# Editing a minibinder against an ABM domain-containing protein

Target, an ABM domain-containing protein: MTEVLEITTLQLAGGLTAADFIDANTDINAYLRRQPGFRWRRIVQREDRTILDIVAYDDLARARAGAAGITGEMGDSPVHDTIDHSTVDWQMTTVLQHVEGPRR

Starting binder: SEKEQDIKSLAKPYKNFVEASKEYKEAKKNSGGGGSKDTLKKAKKRLKRLAYLLIFFLKQLLKENPDFSKDLIKFIKKLLKIAEKVLEKLLQ

Predicted structure:
């Protein structure tokens, strides 16, 4: 079983900020913490303001199940209204190498 | 099996889309009969959202499962076409 990153690239709906998107993710974060094999999530923003949403899971089956629940169980989440859905790009990626930094 | 899990996971997004379609149809019918303009606006917005979500899910299902049977692939593509047509009309 190999760690999988779900990587989603998106633009925000017009007039919304990154803070609006983060606030709208409260229920999604709770949902993710309940998912078997959920590891971590990092939401980052490029200089052009594009959002990159990265969710790590134990394996592909867990990632697929987690993603399906976003559209199903969490289909009424306010997060979906913060996204310009016409701009969404989505990939499941396999982690080939993880290097841990030293703790300070 | 993983294929059975993937197919079962389709049921929720599809049911949500169908329910939203029914709600929009009812709101549209009632708006001509004195129903709330706010109710129609909300139902339309929800149907748009769920159409986008269903389209996204179906495209991912096809991408991740190239070895589905021809009949299953055909069924999924038919659903995708339906959802895309609904979305197209809502965006006009």
């Amino acid at each position: 079983m190999t760690e999988v990153l779900e990587i989603t690239t998106l633009q925000l709906a017009g007039g919304l900020t990154a803070a609006d998107f983060i606030d709208a993710n409260t229920d999604i974060n709770a949902y993710l913490r309940r998912q078997p094999g959920f590891r971590w999530r990092r939401i980052v923003q490029r200089e052009d303001r594009t959002i990159l949403d990265i969710v790590a899971y134990d394996d592909l089956a867990r990632a697929r199940a987690g993603a399906a629940g976003i559209t199903g169980e969490m289909g009424d989440s306010p997060v979906h209204d913060t996204i310009d859905h016409s701009t969404v790009d989505w990939q499941m990626t396999t982690v080939l190498q993880h290097v841990e930094g030293p703790r300070r | 099996s993983e294929k059975e899990q993937d197919i079962k996971s389709l049921a929720k997004p599809y049911k949500n889309f169908v329910e939203a379609s029914k709600e929009y149809k009812e709101a549209k019918k009632n708006s001509g009969g004195g129903g709330s303009k706010d109710t129609l606006k909300k139902a339309k917005k929800r149907l748009k959202r769920l159409a986008y979500l269903l389209i996204f899910f179906l495209k991912q299902l096809l991408k991740e499962n190239p070895d589905f049977s021809k009949d299953l692939i055909k069924f999924i593509k038919k659903l995708l076409k339906i959802a895309e047509k609904v979305l197209e009309k809502l965006l006009q």

All structures and binding outcomes here are computed predictions, and none comes from an experiment.

## Design 1: L to H at position 50

L50 sits in helix 2 of the starting binder, which has no reliably modelled placement on the target. Does histidine undermine its prospects?

Result: No, predicted binding improves greatly, and this becomes the working design. H50 rests against target G75 and hydrogen-bonds to D76. A polar ring may help locate the binder on this acidic loop as leucine cannot.

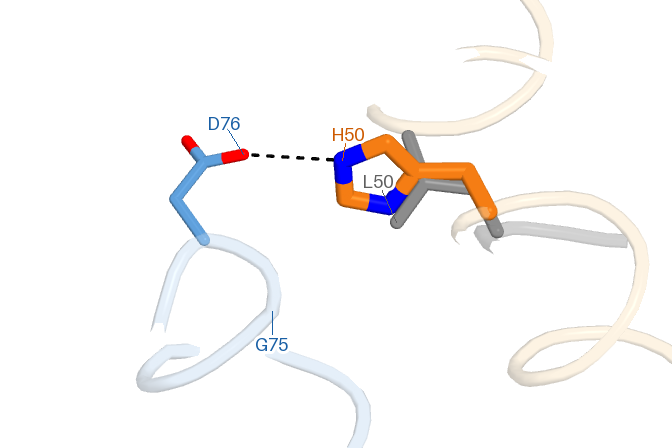
L to H at position 50, with the old side chain gray, the new one orange, and target G75 and D76 blue. The close-ups each come from a single predicted structure, whose polar contacts are dashed; a bond that most other predictions lack is treated as absent in the text.

## Design 2: K to E at position 12

Binder K12, in helix 1, lies against target G72 and E73. Does a glutamate version clear the bar set by the working design?

Result: No, it is predicted to fall short, so K12 stays. E12 still touches target G72 and hydrogen-bonds to the backbone of E73, but bringing two acids together probably costs more than that bond returns.

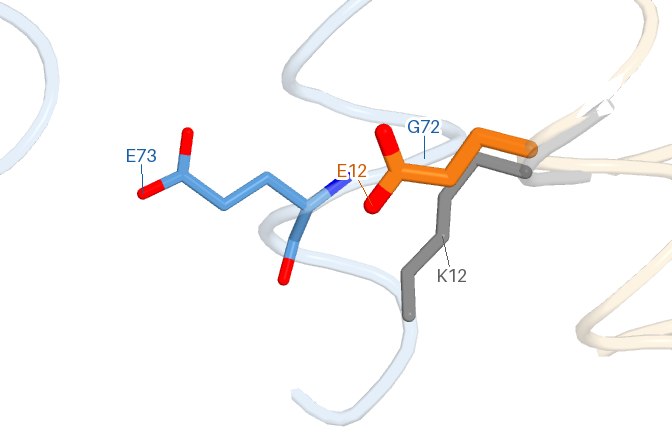
K to E at position 12, beside target G72 and E73.

## Design 3: P to V at position 13

Binder P13, in helix 1, touches target T71 and G72. What is the binding verdict on valine?

Result: Favorable, with stronger predicted binding, and the edit is kept. V13 touches only target T71, and binder R49 loses its packing and backbone hydrogen bond with target D76. The contacts do not explain the gain; removing proline may steady the helix.

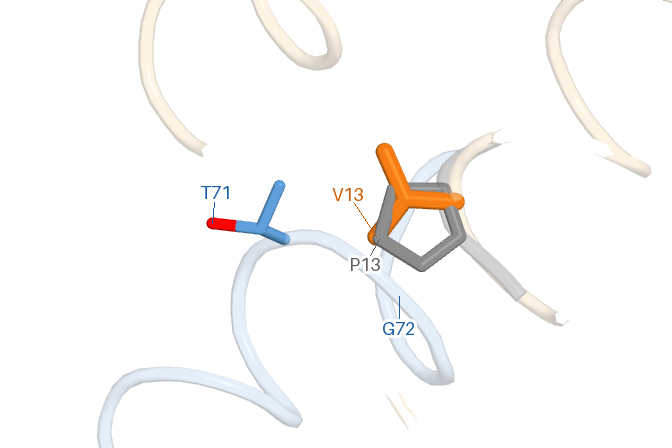
P to V at position 13, beside target T71 and G72.

## Design 4: R to Y at position 46

Binder R46, in helix 2, forms a salt bridge with target D76. Does tyrosine undermine what the working design does well?

Result: Yes, modelled binding weakens, and R46 stays. Both Y46 and binder R49 make packing contacts and hydrogen bonds with target D76, yet these apparently cannot replace the charge pair.

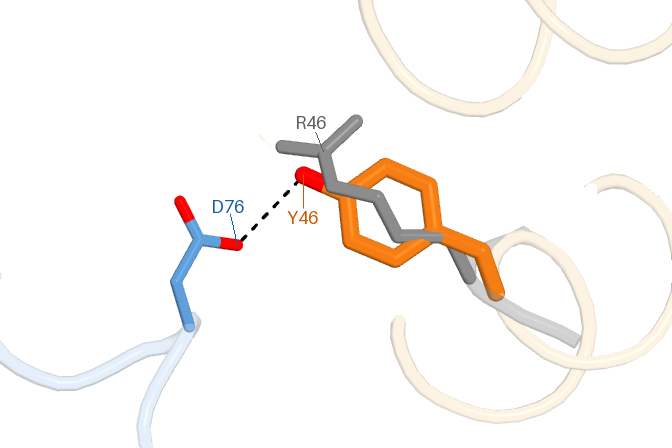
R to Y at position 46, beside target D76.

## Design 5: R to P at position 49

Binder R49, in helix 2, forms salt bridges with target D76 and D81 and leans on H80. Does a proline version measure up to the working design?

Result: No, it falls far short in the prediction and is dropped. The binder no longer has a dependable placement. Proline removes the positive charge and probably distorts the helix too.

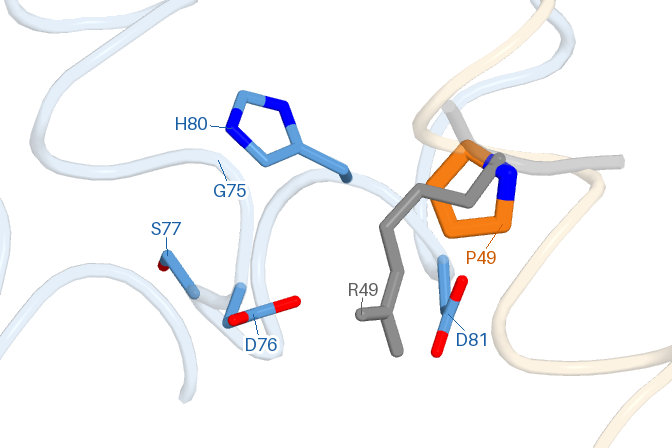
R to P at position 49, overlaid on the earlier design's pose near target D76, H80 and D81.

## Design 6: E to K at position 64

Binder E64, in helix 2, touches target R64 and W90, forming a salt bridge with the arginine. What is the verdict on reversing its charge?

Result: Indifferent, with no real change in predicted binding, so E64 stays. K64 lies against target R64 despite their like charges, suggesting that the salt bridge contributes little.

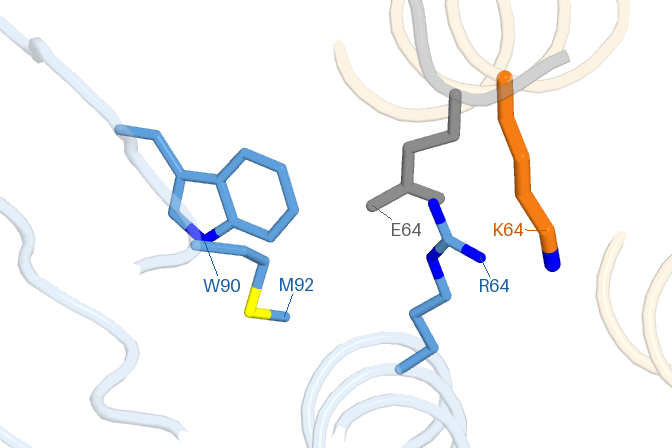
E to K at position 64, beside target R64, W90 and M92.

## Design 7: H to R at position 50

Binder H50 touches target G75 and hydrogen-bonds to D76. Does arginine undercut the working design?

Result: Yes, predicted binding is far weaker, and H50 stays. R50 gains a salt bridge with target D76 but loses the G75 contact. A compact ring may fit against this loop better than a long, flexible chain.

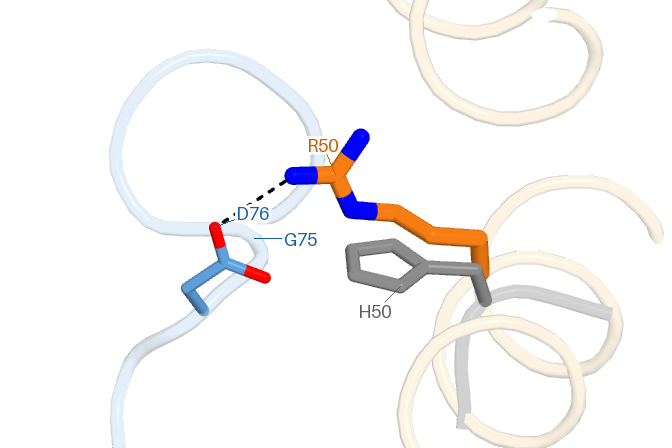
H to R at position 50, beside target G75 and D76.

## Design 8: F to M at position 56

Binder F56, in helix 2, rests on target W90. Is a methionine version at least as good as the working design?

Result: No, it is computed to bind less well, so F56 stays. M56 only grazes target T71 and W90, and binder E64 also loses contact with W90. The broad tryptophan surface seems to prefer an aromatic partner here.

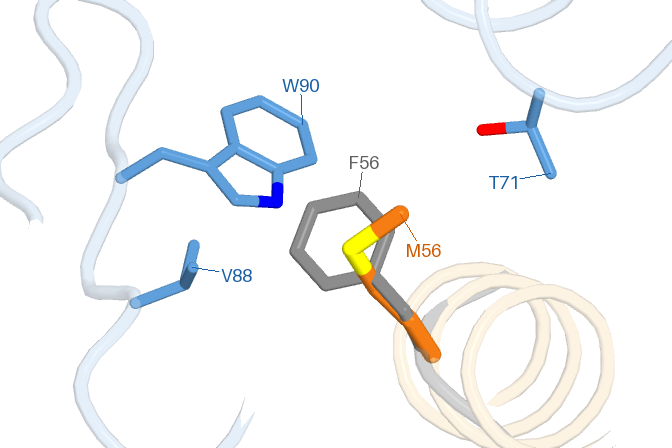
F to M at position 56, beside target T71, V88 and W90.

## Design 9: E to Y at position 64

Binder E64 still pairs with target R64 and touches W90. What is the binding verdict on tyrosine?

Result: Favorable, with stronger binding expected, and Y64 joins the working design. Its ring lies against target L60, R64 and W90. Since lysine makes little difference here, covering this largely nonpolar patch likely matters more than charge.

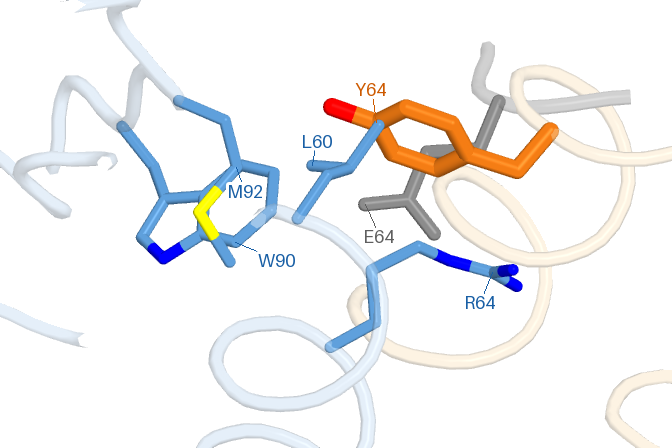
E to Y at position 64, beside target L60, R64 and W90.

## Design 10: D to E at position 6, K to Q at position 12, L to M at position 61

In binder helix 1, D6 forms a salt bridge with target R64, and K12 touches target G72. Binder L61, in helix 2, has no lasting target contact. Do these edits undermine the working design?

Result: Yes, predicted binding declines, and none is kept. E6 and Q12 preserve the old contacts, M61 makes none consistently, and binder F56 gains target V88. These contacts neither explain the decline nor single out an edit.

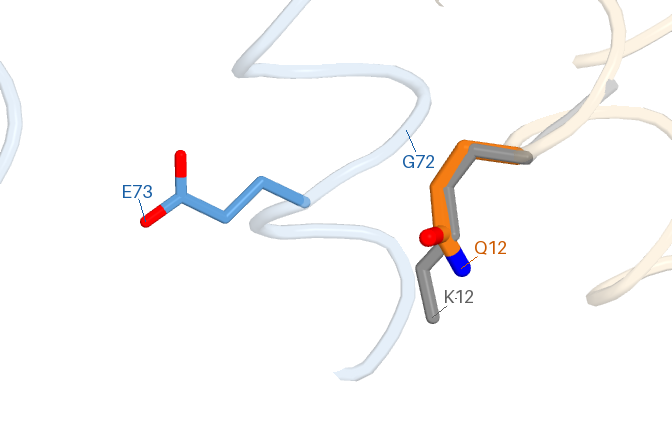
K to Q at position 12, beside target G72 and E73.

## Design 11: Q to M at position 60

Binder Q60, in helix 2, lies against target W90. Does methionine meet the working design's standard?

Result: Yes, it matches it in the prediction, and Q60 stays. M60 touches target A68 as well as W90, while binder Y64 reaches target M92. The extra nonpolar contact brings no evident benefit.

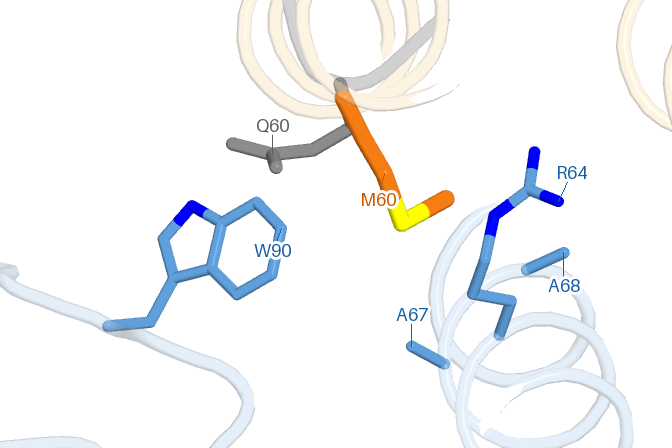
Q to M at position 60, beside target R64, A68 and W90.

## Design 12: F to L at position 57

Binder F57, in helix 2, sits against target A68. What is the verdict on the smaller leucine?

Result: Indifferent, with similar computed binding, so F57 stays. L57 only brushes target A68 and T71, while binder R49 regains its packing and backbone hydrogen bond with target D76. The changes may offset each other.

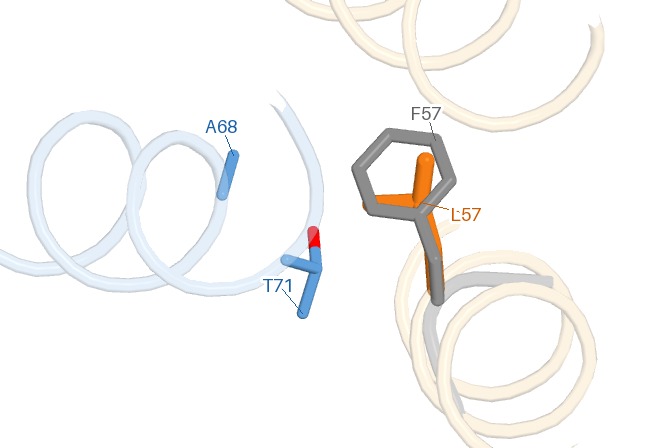
F to L at position 57, beside target A68 and T71.

## Design 13: E to A at position 2, Q to A at position 5, D to E at position 6

In binder helix 1, E2 touches target A61, Q5 skims target A65, and D6 forms a salt bridge with target R64. Do these edits erode the working design's strengths?

Result: No, they build on them, improving predicted binding, and all are kept. A2 meets target A61 and R64, A5 settles on target A65, and E6 adds packing to the salt bridge.

Binder S9 now touches target A68 and hydrogen-bonds to its backbone, and binder F57 reaches target T71. In exchange, the binder loses the N16 hydrogen bond to target G72, along with the R49 salt bridge and H50 hydrogen bond to target D76. Small alanines may let the helices sit closer, though no single edit can be credited.

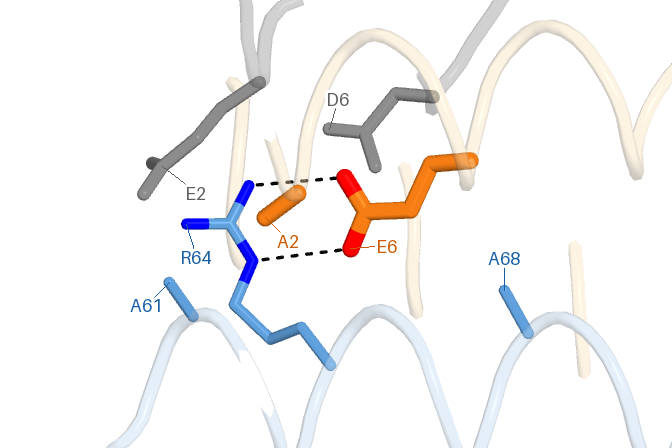
E to A at position 2 and D to E at position 6, beside target A61, R64 and A68.

## Design 14: S to K at position 21

Binder S21, in helix 1, makes no persistent contact with the target. Does a lysine version clear the working design's bar?

Result: Yes, it is predicted to match it, and S21 stays. K21 finds no steady partner either, probably because this position lies outside the interface.

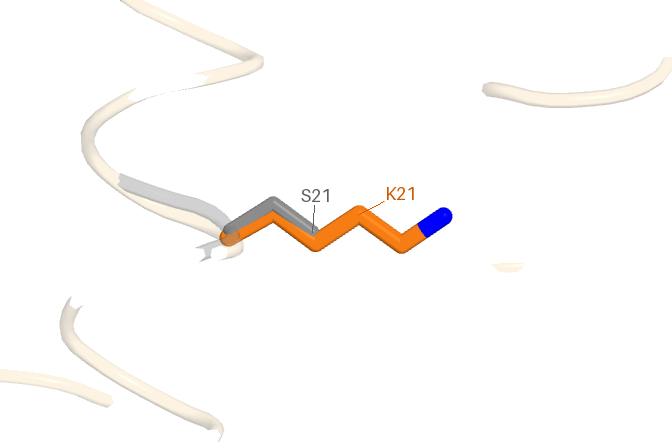
S to K at position 21, with no target residue near enough to draw.

## Design 15: A to Q at position 2, R to Y at position 49, F to W at position 57

Binder A2 touches target A61 and R64, and binder F57 touches target A68 and T71. Binder R49 engages the target's G75 backbone, H80 ring and D81 charge. What is the verdict on replacing all three?

Result: Strongly unfavorable, with far weaker predicted binding, and the edits are dropped. Q2 retains only target A61, and W57 only target A68. Y49 touches target G75, H80 and H85 and hydrogen-bonds to H80, but the salt bridge is gone.

Binder Y52 gains target S86, while binder L53 loses target G75 and H80, and binder Q60 loses its bond to the target's R64 backbone. Lost charge and awkward bulk may both contribute.

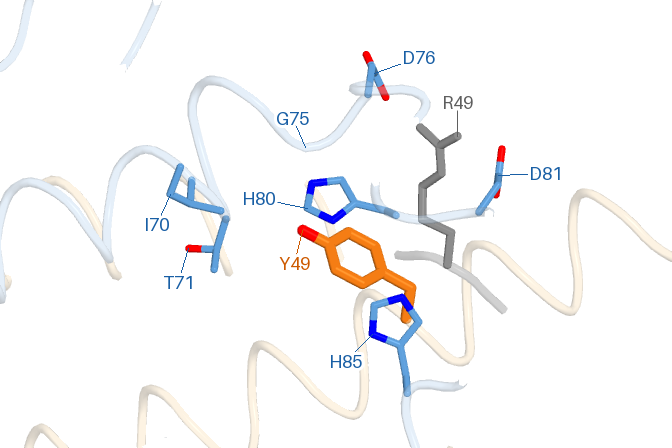
R to Y at position 49, beside target G75, H80, D81 and H85.

## Design 16: E to K at position 6, N to R at position 16, F to M at position 56

Binder E6 pairs with target R64, and N16, also in helix 1, grazes target G72 and G75. Binder F56 rests on target T71 and W90. Do these edits undermine the working design?

Result: Yes, modelled binding drops sharply, and none is kept. K6 loses target R64, binder A2 and A5 lose their packing, and M56 retains only target W90. R16 touches target G75, pairs with D76 and bonds to the G72 backbone, while binder Y52 and L53 gain target S86 and T71, respectively. Repulsion from target R64 may lift the start of helix 1, but methionine is already unfavorable alone in design 8.

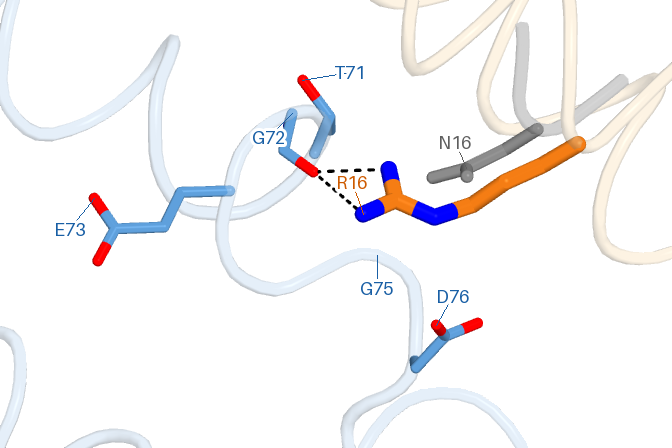
N to R at position 16, beside target G72, G75 and D76.

## Design 17: K to P at position 3, K to L at position 45, L to F at position 53

Binder K3, in helix 1, skims target R64. In binder helix 2, K45 touches target D81, and L53 touches target G75 and H80. Is this combination at least as good as the working design?

Result: No, it is expected to bind more weakly and is set aside. P3 still skims target R64, and L45 loses target D81. F53 adds target T71 and H85, and binder Y52 gains target S86. Proline in a helix or the lost lysine could outweigh these gains, but the effects cannot be separated.

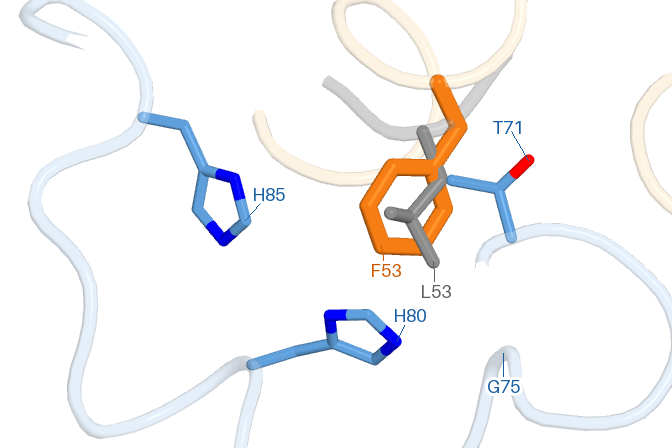
L to F at position 53, beside target T71, G75, H80 and H85.

## Design 18: K to Q at position 12

Binder K12 rests on target G72. What is the binding verdict on glutamine alone?

Result: Indifferent, with no real change predicted, so K12 stays. Q12 keeps the same contact. Together with design 2, this suggests that the position can do without positive charge but tolerates an acid poorly.

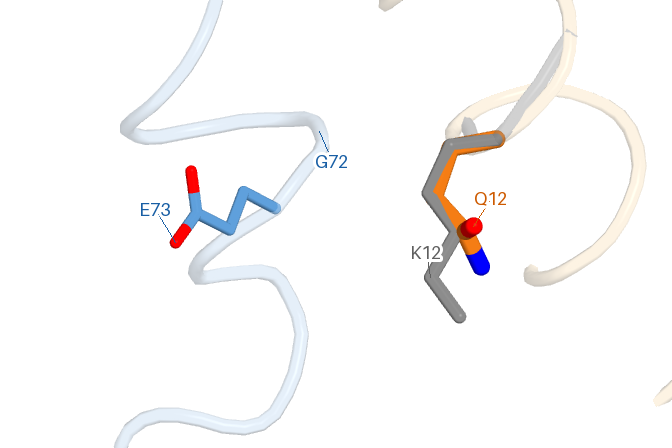
K to Q at position 12, beside target G72 and E73.

## Design 19: N to Y at position 16, K to R at position 45, Q to R at position 60

Binder N16 brushes target G72 and G75, and binder K45 touches target D81. Binder Q60 lies on target W90 and hydrogen-bonds to the R64 backbone. Do these edits undercut the working design?

Result: No, predicted binding keeps pace, though the edits are not carried forward. Y16 lies against target G75 and D76, R45 has no lasting contact, and R60 keeps target W90 while forming a salt bridge with the target's E6.

Binder R49 pairs with target D76, binder Y52 gains target S86, and binder L53 trades target G75 for H85. Binder F56 and F57 both lose target T71. Gains and losses plausibly cancel.

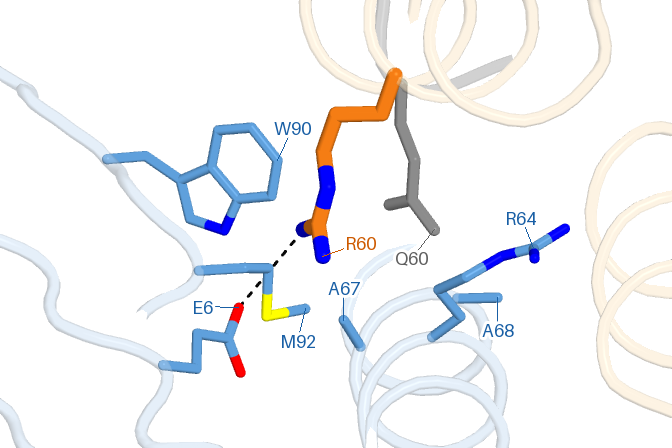
Q to R at position 60, beside target E6, R64 and W90.

## What this target wants from a binder

The best overall is design 13, predicted to bind far better than the start. It carries the new residues A2, A5, E6, V13, H50 and Y64.

Final binder: SAKEAEIKSLAKVYKNFVEASKEYKEAKKNSGGGGSKDTLKKAKKRLKRHAYLLIFFLKQLLKYNPDFSKDLIKFIKKLLKIAEKVLEKLLQ

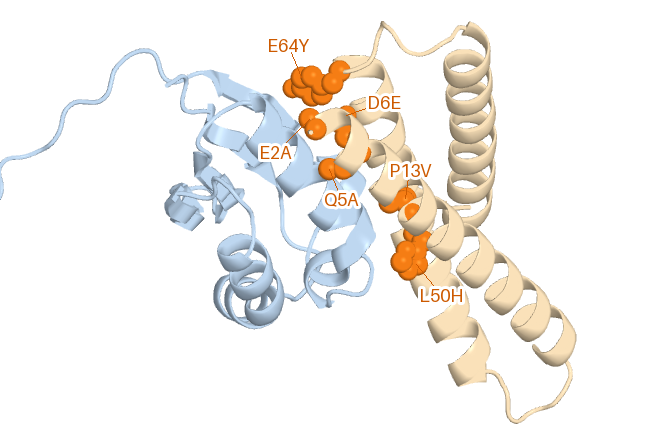
The whole final complex, with the target pale blue, the binder pale orange, and side chains that differ from the start as orange spheres.

Along binder helix 1, the predictions favor small side chains at positions 2 and 5 against target A61 and A65, with glutamate at 6 for target R64, although these are supported only as a group. Binder S9 bonds to the target's backbone, valine is preferred to proline at 13, and either lysine or glutamine serves at 12.

Along binder helix 2, they favor arginines at 46 and 49 facing target D76 and D81. Histidine at 50 outperforms leucine and arginine, even though its hydrogen bond is absent from the final model. Binder Y52 and L53 cover target H85 and H80, and aromatic rings at 56 and 64 suit the patch around target W90. Binder positions 57 and 60 also make contact but tolerate leucine and methionine, respectively.

The predictions argue against proline within the contacting helices, an acid at binder position 12, and tyrosine in place of binder R46. They also caution against judging an edit by its new contacts, since an added salt bridge or hydrogen bond can accompany weaker predicted binding.